A binder to this site on the U6 snRNA-associated Sm-like protein LSm8, from Basidiomycota, faces a mixed chemical problem. The surface consists largely of strands that expose hydrophobic side chains, with acidic and basic groups close by, so covering the nonpolar area also means accommodating charge. The binders compared here are a series of nanobody variants. All structures and binding outcomes are computed from modeled complexes, and none is measured.

Target sequence: MSSLQGYVDRKVLLVLQDGRAIVGTLVGFDQRSNVVLSDSVERIYSTDEGVEEVPLGLYLVKGDMIVLIGEMDAAADSATDLSTIRAEPLPAIRY

Starting nanobody: ELQLVESGGGLVQAGGSLTVSCAASGFTFSDVDMGWSRQAPGKERELVAAILSDGDAGYADTVKGRFTISRDNAKNTLYLQMNSLKPEDTAMYYCAKADEDYGGRFDYWGQGTQVTVSG

This is the structural model for those sequences.
Amino acid sequence: MSSLQGYVDRKVLLVLQDGRAIVGTLVGFDQRSNVVLSDSVERIYSTDEGVEEVPLGLYLVKGDMIVLIGEMDAAADSATDLSTIRAEPLPAIRY
Amino acid sequence: ELQLVESGGGLVQAGGSLTVSCAASGFTFSDVDMGWSRQAPGKERELVAAILSDGDAGYADTVKGRFTISRDNAKNTLYLQMNSLKPEDTAMYYCAKADEDYGGRFDYWGQGTQVTVSG
């Protein structure tokens, strides 16, 4: 992982190997791409209900669990009404 | 056998300082991310500080600037220096070891050490 530095102090979305989606502010990382997020939530998708956000607070993520990392566009995200979103949860993701 | 033993808690006046420590055994301490959680009566536990195996640290907003997490890999010891303590910092403080197999989870809470901040 050549440049997690660009995400420091940014709100990011992580997709984990088990399909979880975590949104939080990246506050630190190490050489193995383990990261610490602050003010984090898990976003839970379903076909039956809107997106549920489960607060996690300060949260450590092991680098080998991270499938995707991307910076959140705060304006676009706040304009999205999560209560209207329906999607199947991501399955477990294997390399 | 894995053990985490917290110590150093006590009664402290508001605005004061206190250091709690955690002696760890039963795993390769230098390879493992560690953290401190706290639980006040009637509240959910809250991770307040985490330190990665390479020394990078993160803090909950409620303690940032006041608390410092550190580790001494030669002594297998984790520390939390708490400054400018407030009554709302009153809680049982637990040492936590990150789960090596799953992201985002801390395992192996010790018995805790009580910190009480009087106003």
């Amino acid at each position: 992982m050549s440049s997690l530095q660009g995400y420091v102090d940014r709100k990011v979305l992580l997709v984990l190997q088990d399909g979880r989606a975590i949104v939080g502010t990246l506050v630190g990382f190490d050489q193995r791409s383990n990261v610490v997020l602050s003010d984090s939530v898990e976003r839970i998708y379903s076909t039956d209900e809107g997106v549920e956000e489960v607060p996690l607070g300060l949260y450590l993520v092991k680098g080998d669990m991270i499938v995707l990392i991307g910076e959140m566009d705060a304006a676009a995200d706040s304009a999205t009404d999560l209560s209207t979103i329906r999607a199947e949860p991501l399955p477990a993701i294997r390399y | 056998e894995l053990q985490l033993v917290e110590s150093g808690g006590g009664l402290v006046q508001a605005g004061g300082s206190l250091t709690v420590s955690c002696a760890a055994s039963g795993f390769t301490f230098s390879d493992v991310d560690m953290g401190w959680s706290r639980q006040a009566p009637g509240k959910e536990r809250e991770l307040v500080a985490a330190i990665l195996s390479d020394g990078d640290a993160g803090y909950a907003d409620t303690v940032k600037g006041r608390f410092t997490i550190s580790r001494d890999n030669a002594k297998n010891t984790l520390y939390l220096q708490m400054n400018s303590l407030k009554p709302e910092d009153t809680a049982m403080y637990y040492c936590a070891k990150a789960d090596e197999d799953y992201g985002g989870r801390f395992d192996y809470w010790g018995q805790g050490t009580q910190v009480t901040v009087s106003g």

Numbering is sequential along each chain and follows no antibody scheme. Initially, binder L52 in CDR2 lies against target F29, D30, N34, V36 and L60, and framework L47 meets target L58. In CDR3, G104 forms a main-chain hydrogen bond with target L60, and F106 rests against the same leucine. Each step modifies the parent, the best design so far, and is compared with it. Substitutions always refer to the binder.

Step 1, D33Y in CDR1, is predicted to be tolerated. The aspartate forms a salt bridge with target K62 but sits near the like charge of target D30. Tyrosine gives up both interactions and keeps the contact with target L60, so the lost attraction and the relieved repulsion may cancel. The parent is retained.

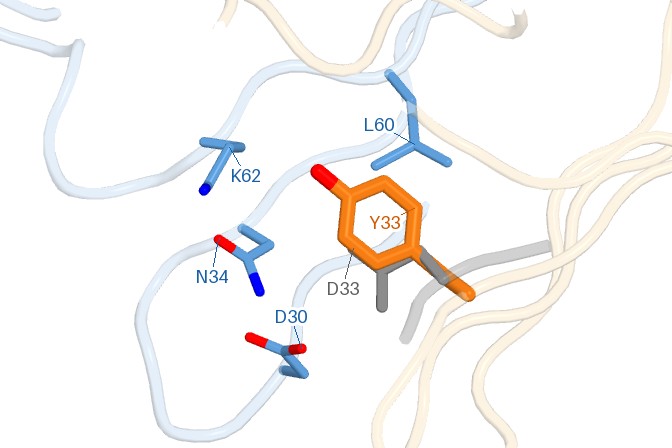
D33Y beside target D30, N34, L60 and K62, with the old side chain gray, the new one orange and target residues blue. In every panel, a dashed line is a polar contact in that particular model; some don't hold up in repeat predictions, and the text doesn't count them.

Step 2, D101K/G103S in CDR3, comes out far ahead in the prediction. D101 has no stable contact, and the lysine only grazes target M65. G103 makes a backbone hydrogen bond to target R20, whereas S103 makes one to target Y59, lies against target V61 and hydrogen bonds to the main chain of target K62. Binder A50 also gains contact with target L58 and L60. Neither substitution can be credited alone, and both are carried forward.

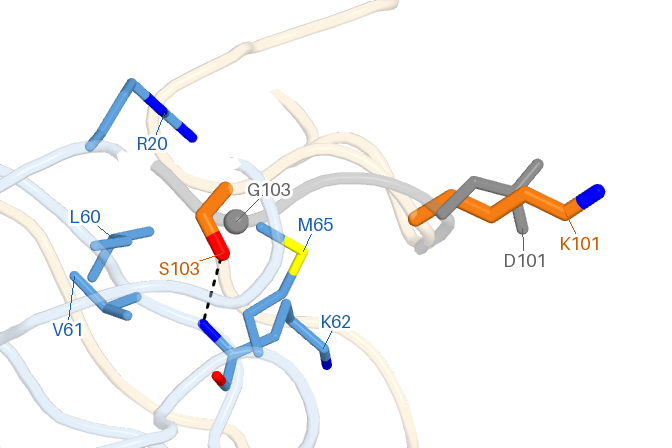
D101K/G103S with target R20, L60, V61, K62 and M65.

In step 3, A50E/D56G in CDR2, predicted binding is greatly reduced. In the parent, A50 sits against target L58 and L60, while D56 contacts target G28 and F29 and hydrogen bonds to the latter's backbone. The variant cannot be placed reliably. A carboxylate between two leucines is a plausible cause, although the glycine may contribute. The parent stands.

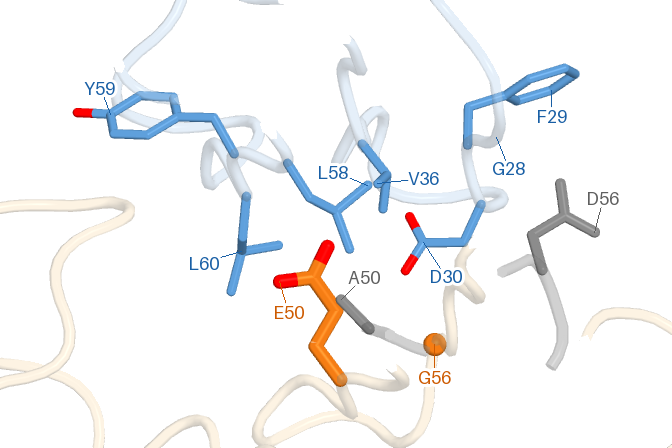
A50E/D56G with target G28, F29, L58 and L60.

Step 4 combines A57T/S103N and is predicted to be severely damaging. A57 in CDR2 lightly touches target V27 and V36, and S103 engages target Y59, V61 and K62. Both replacements are larger, but without a trustworthy model of the variant, this step cannot show which is responsible. Neither is kept.

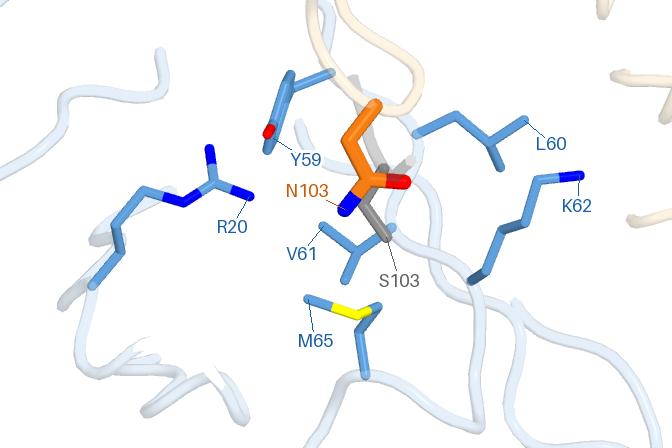
S103N with target R20, Y59, V61, K62 and M65.

With G58W/Y59N in step 5, the nanobody is much less likely to bind, by the model. In CDR2, binder G58 skims target V27, V36 and L58, and binder Y59 skims target S38 and L58. No dependable complex emerges. An indole may not fit where glycine approaches the target, though losing the tyrosine ring could also matter. The pair is discarded.

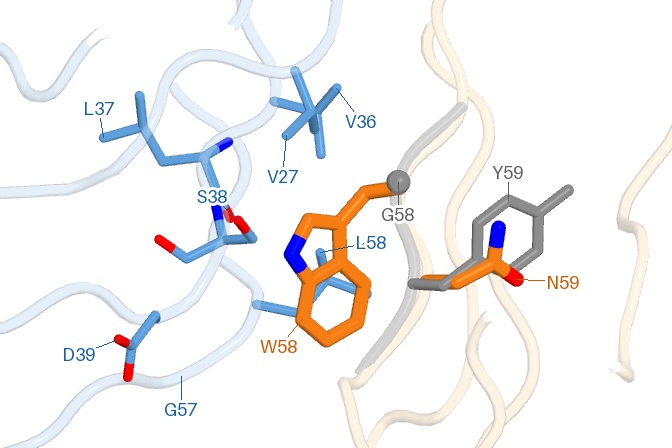
G58W/Y59N laid onto the parent's pose, near target V27, V36, S38 and L58.

Step 6, S53H/A57I in CDR2, falls far behind in the prediction. The original small residues make only marginal contact, S53 with target D30 and A57 with target V27 and V36. The variant's placement is uncertain, so crowding by one or both larger side chains is only an inference. The parent is unchanged.

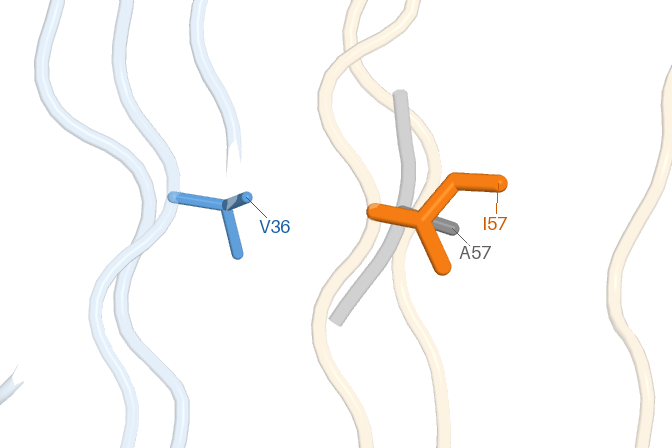
A57I laid onto the parent's pose, beside target V36.

Step 7, D33L, is predicted to weaken binding. Leucine removes the like charge near target D30 and reaches target N34 and L60, and binder S53 gains a hydrogen bond to target D30. However, binder A50, L52 and D56 lose contact with target L58, V35 and G28, respectively. This loosening of CDR2 may outweigh the local gains, and D33 stays.

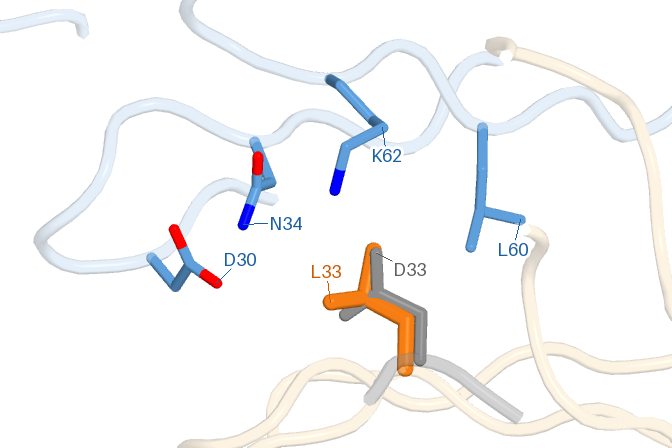
D33L with target D30, N34, L60 and K62.

In step 8, D54S in CDR2, predicted binding is improved. The aspartate presses against target D30, bringing two negative charges together. Serine keeps that contact and adds a hydrogen bond to the backbone of target F29. A small, neutral hydrogen-bond donor probably suits this acidic spot better, and the variant becomes the parent.

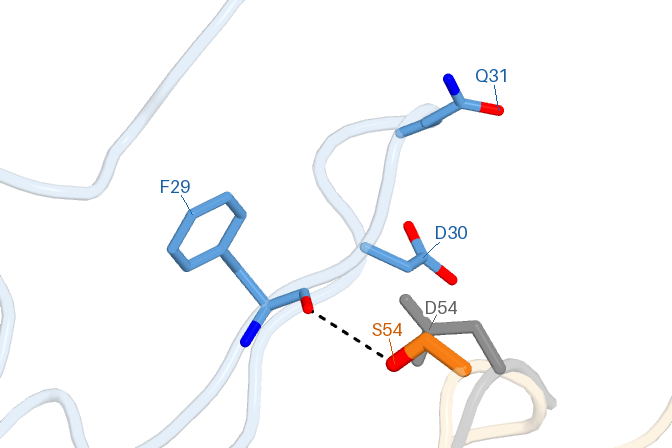
D54S with target F29, D30 and Q31.

Step 9, G58A/Y59Q, comes out behind in the prediction. Alanine turns glycine's glancing approach to target V27 and V36 into firm contact, while glutamine, like tyrosine, only brushes target S38 and L58. These contacts do not explain the decline, and neither substitution is adopted.

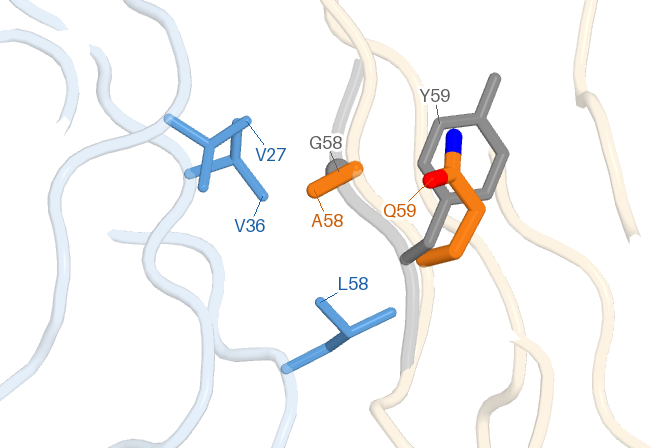
G58A/Y59Q with target V27, V36 and L58.

S103L, in step 10, is predicted to weaken binding sharply. Serine touches target V61 and hydrogen bonds to the backbone of target K62. Leucine loses that bond and spreads across target V61, K62 and M65, while binder A50 parts from target L60 and binder L52 from target N34. Nonpolar bulk here may shift the binder away from its other contacts. The parent keeps S103.

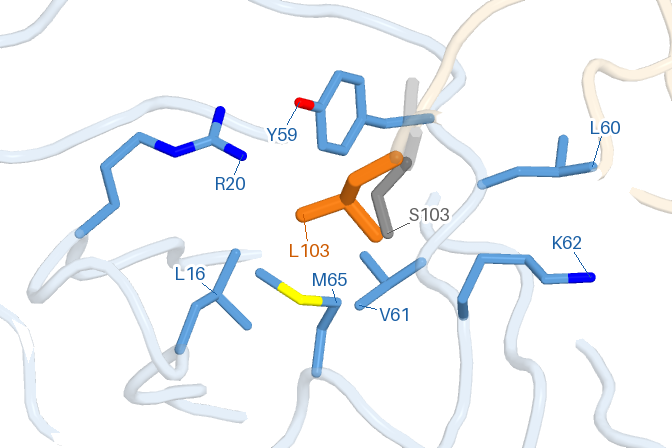
S103L with target R20, Y59, V61, K62 and M65.

Step 11, D56V, is predicted to be advantageous. Valine forgoes the aspartate's hydrogen bond to the backbone of target F29, keeps contact with target G28 and adds target D30. Binder D33 regains its salt bridge with target K62 and its contact with target L60, and binder L52 trades target F29 and V35 for L60. Removing another carboxylate near target D30 plausibly lets the loops settle more favorably. V56 is carried forward.

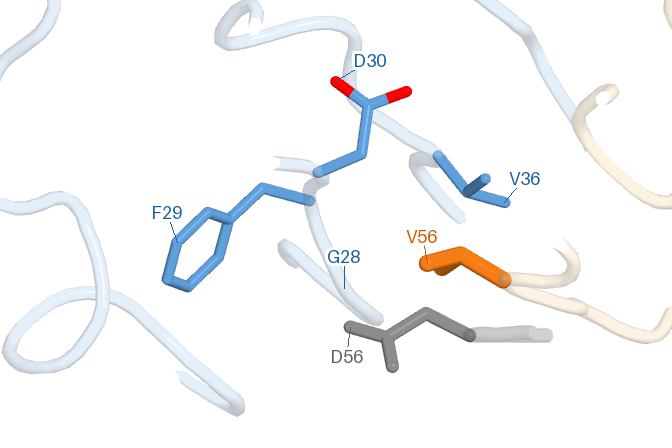
D56V with target G28, F29, D30 and V36.

In step 12, V56H, predicted binding is strongly reduced. Histidine exchanges the valine's contacts with target G28 and D30 for contact with target F29 and a hydrogen bond to its backbone. Binder D33 and L52 both lose touch with target L60, which suggests that accommodating the ring costs more than the bond returns. Valine is retained.

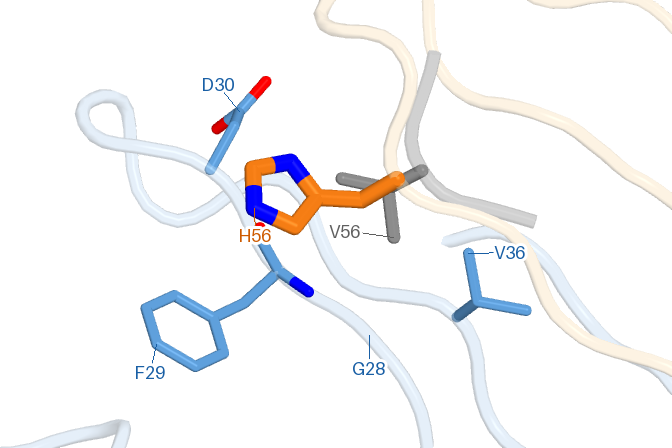
V56H with target G28, F29, D30 and V36.

Step 13, S103G, leaves predicted binding essentially unchanged. The hydrogen bond to the backbone of target K62 disappears, and glycine only grazes target Y59, L60 and K62. Serine thus appears dispensable in this background, hinting that D101K mattered in step 2, although that substitution is not tested alone. The parent stays as it is.

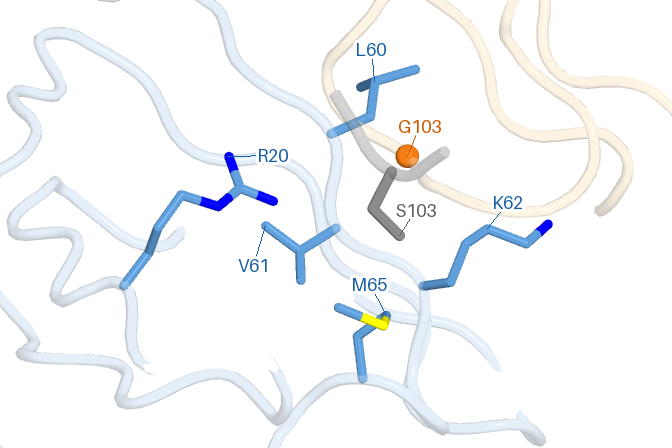
S103G with target R20, L60, V61, K62 and M65.

Step 14, S54D, makes the nanobody less likely to bind, by the model. In this parent the serine hydrogen bonds to target D30, and aspartate replaces that bond with a close pair of like charges. Binder L52 also loses target L60. The result agrees with step 8 in pointing to repulsion, and S54 is kept.

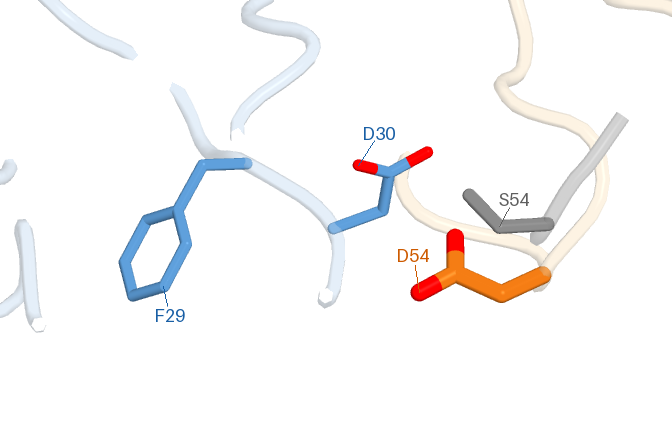
S54D with target F29 and D30.

D33I/Y102F, in step 15, is predicted to be highly damaging. Isoleucine contacts target N34 and L60 but cannot keep the salt bridge with target K62, and phenylalanine in CDR3 loses the tyrosine's contact with target R20. Binder A50 separates from target L58 and L60. That loosening recalls D33L, but the two substitutions cannot be disentangled, and both are dropped.

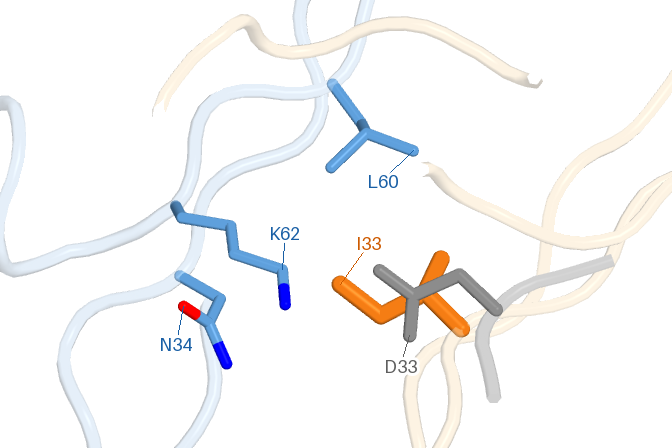
D33I with target N34, L60 and K62.

Step 16, S103N alone, comes out about level with the parent in the prediction. Asparagine preserves the hydrogen bond to the backbone of target K62, adds a backbone bond to target Y59 and touches target K62 and M65. Its polarity may explain why it fares better than the similarly sized leucine. The result casts suspicion on A57T in step 4, although the background differs. Serine remains.

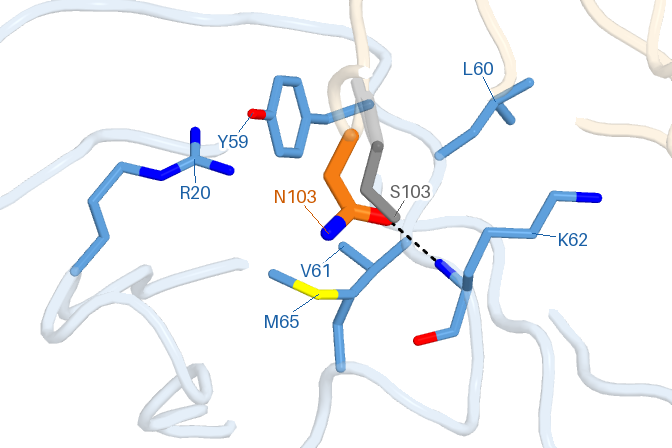
S103N with target Y59, L60, V61, K62 and M65.

Step 17, Y102S, is predicted to be tolerated. The tyrosine lies against target R20, whereas serine finds no lasting partner, and binder S103 gains contact with target V61. The ring's contact with the arginine therefore seems to contribute little. The substitution is not carried forward.

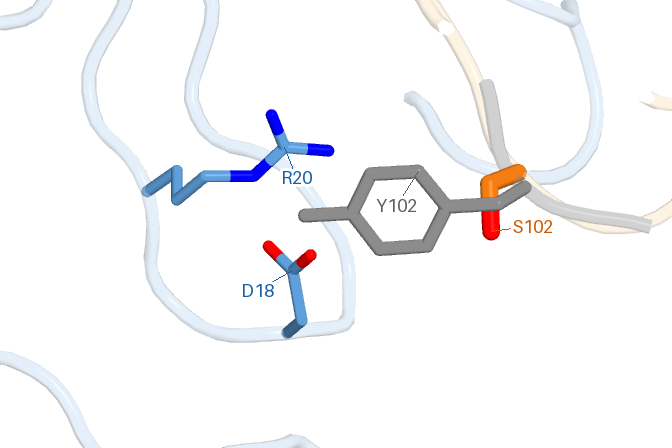
Y102S with target D18 and R20.

With A50W in step 18, predicted binding is greatly reduced. The alanine methyl group fits against target L58 and L60, and the tryptophan variant yields no credible arrangement. Since tryptophan is itself hydrophobic, lack of room is the likelier cause, which would also fit the glutamate in step 3. A50 is retained.

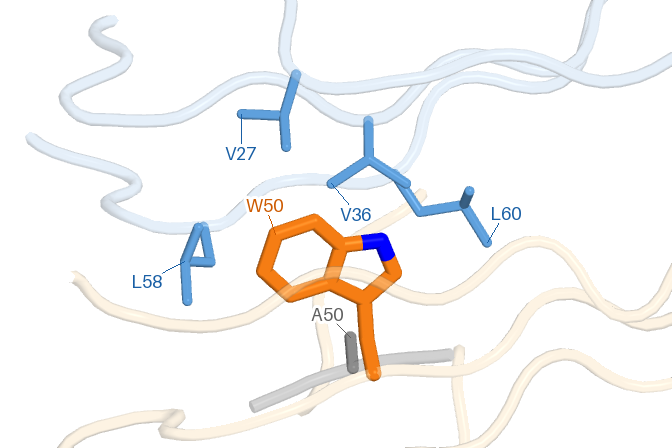
A50W with target V27, V36, L58 and L60.

The best design overall is the parent established in step 11, which carries D54S/D56V/D101K/G103S. It comes out far ahead of the starting nanobody in the prediction, and its interface is modeled with moderate confidence.

Final nanobody: ELQLVESGGGLVQAGGSLTVSCAASGFTFSDVDMGWSRQAPGKERELVAAILSSGVAGYADTVKGRFTISRDNAKNTLYLQMNSLKPEDTAMYYCAKADEKYSGRFDYWGQGTQVTVSG

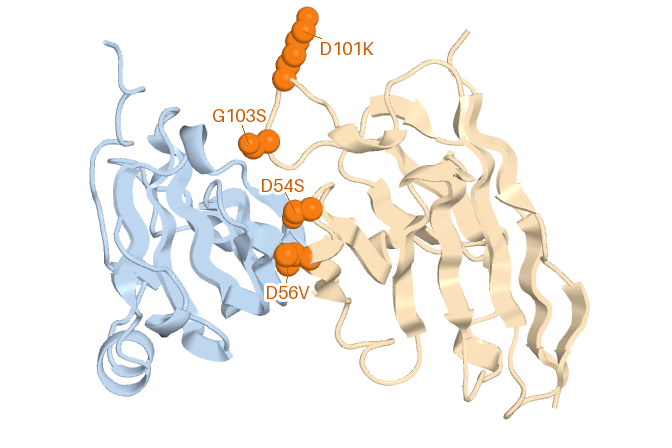
The final complex, with the target pale blue, the binder pale orange and the side chains that differ from the start as orange spheres.

The predictions favor a binder that closely covers target L58 and L60. Binder L47, A50, L52 and F106 supply the nonpolar contact, and G104 pairs with the target backbone, although of these only A50 is varied. Beside target D30, the preference is for compact, uncharged side chains: serine at binder position 54 and valine at 56. At binder position 33, aspartate can pair with target K62, and tyrosine is tolerated in the starting background. In CDR3, K101 and S103 are favored when introduced together, but position 103 also accepts glycine or asparagine, and position 102 accepts serine.

The predictions disfavor aspartate at binder positions 54 and 56, histidine at 56, leucine at 33 or 103, and bulk at 50. Paired substitutions suggest, less firmly, that positions 57 and 58 should stay small. Added local contact is not enough in these models, particularly when it comes with a loss of CDR2 contact with the two target leucines.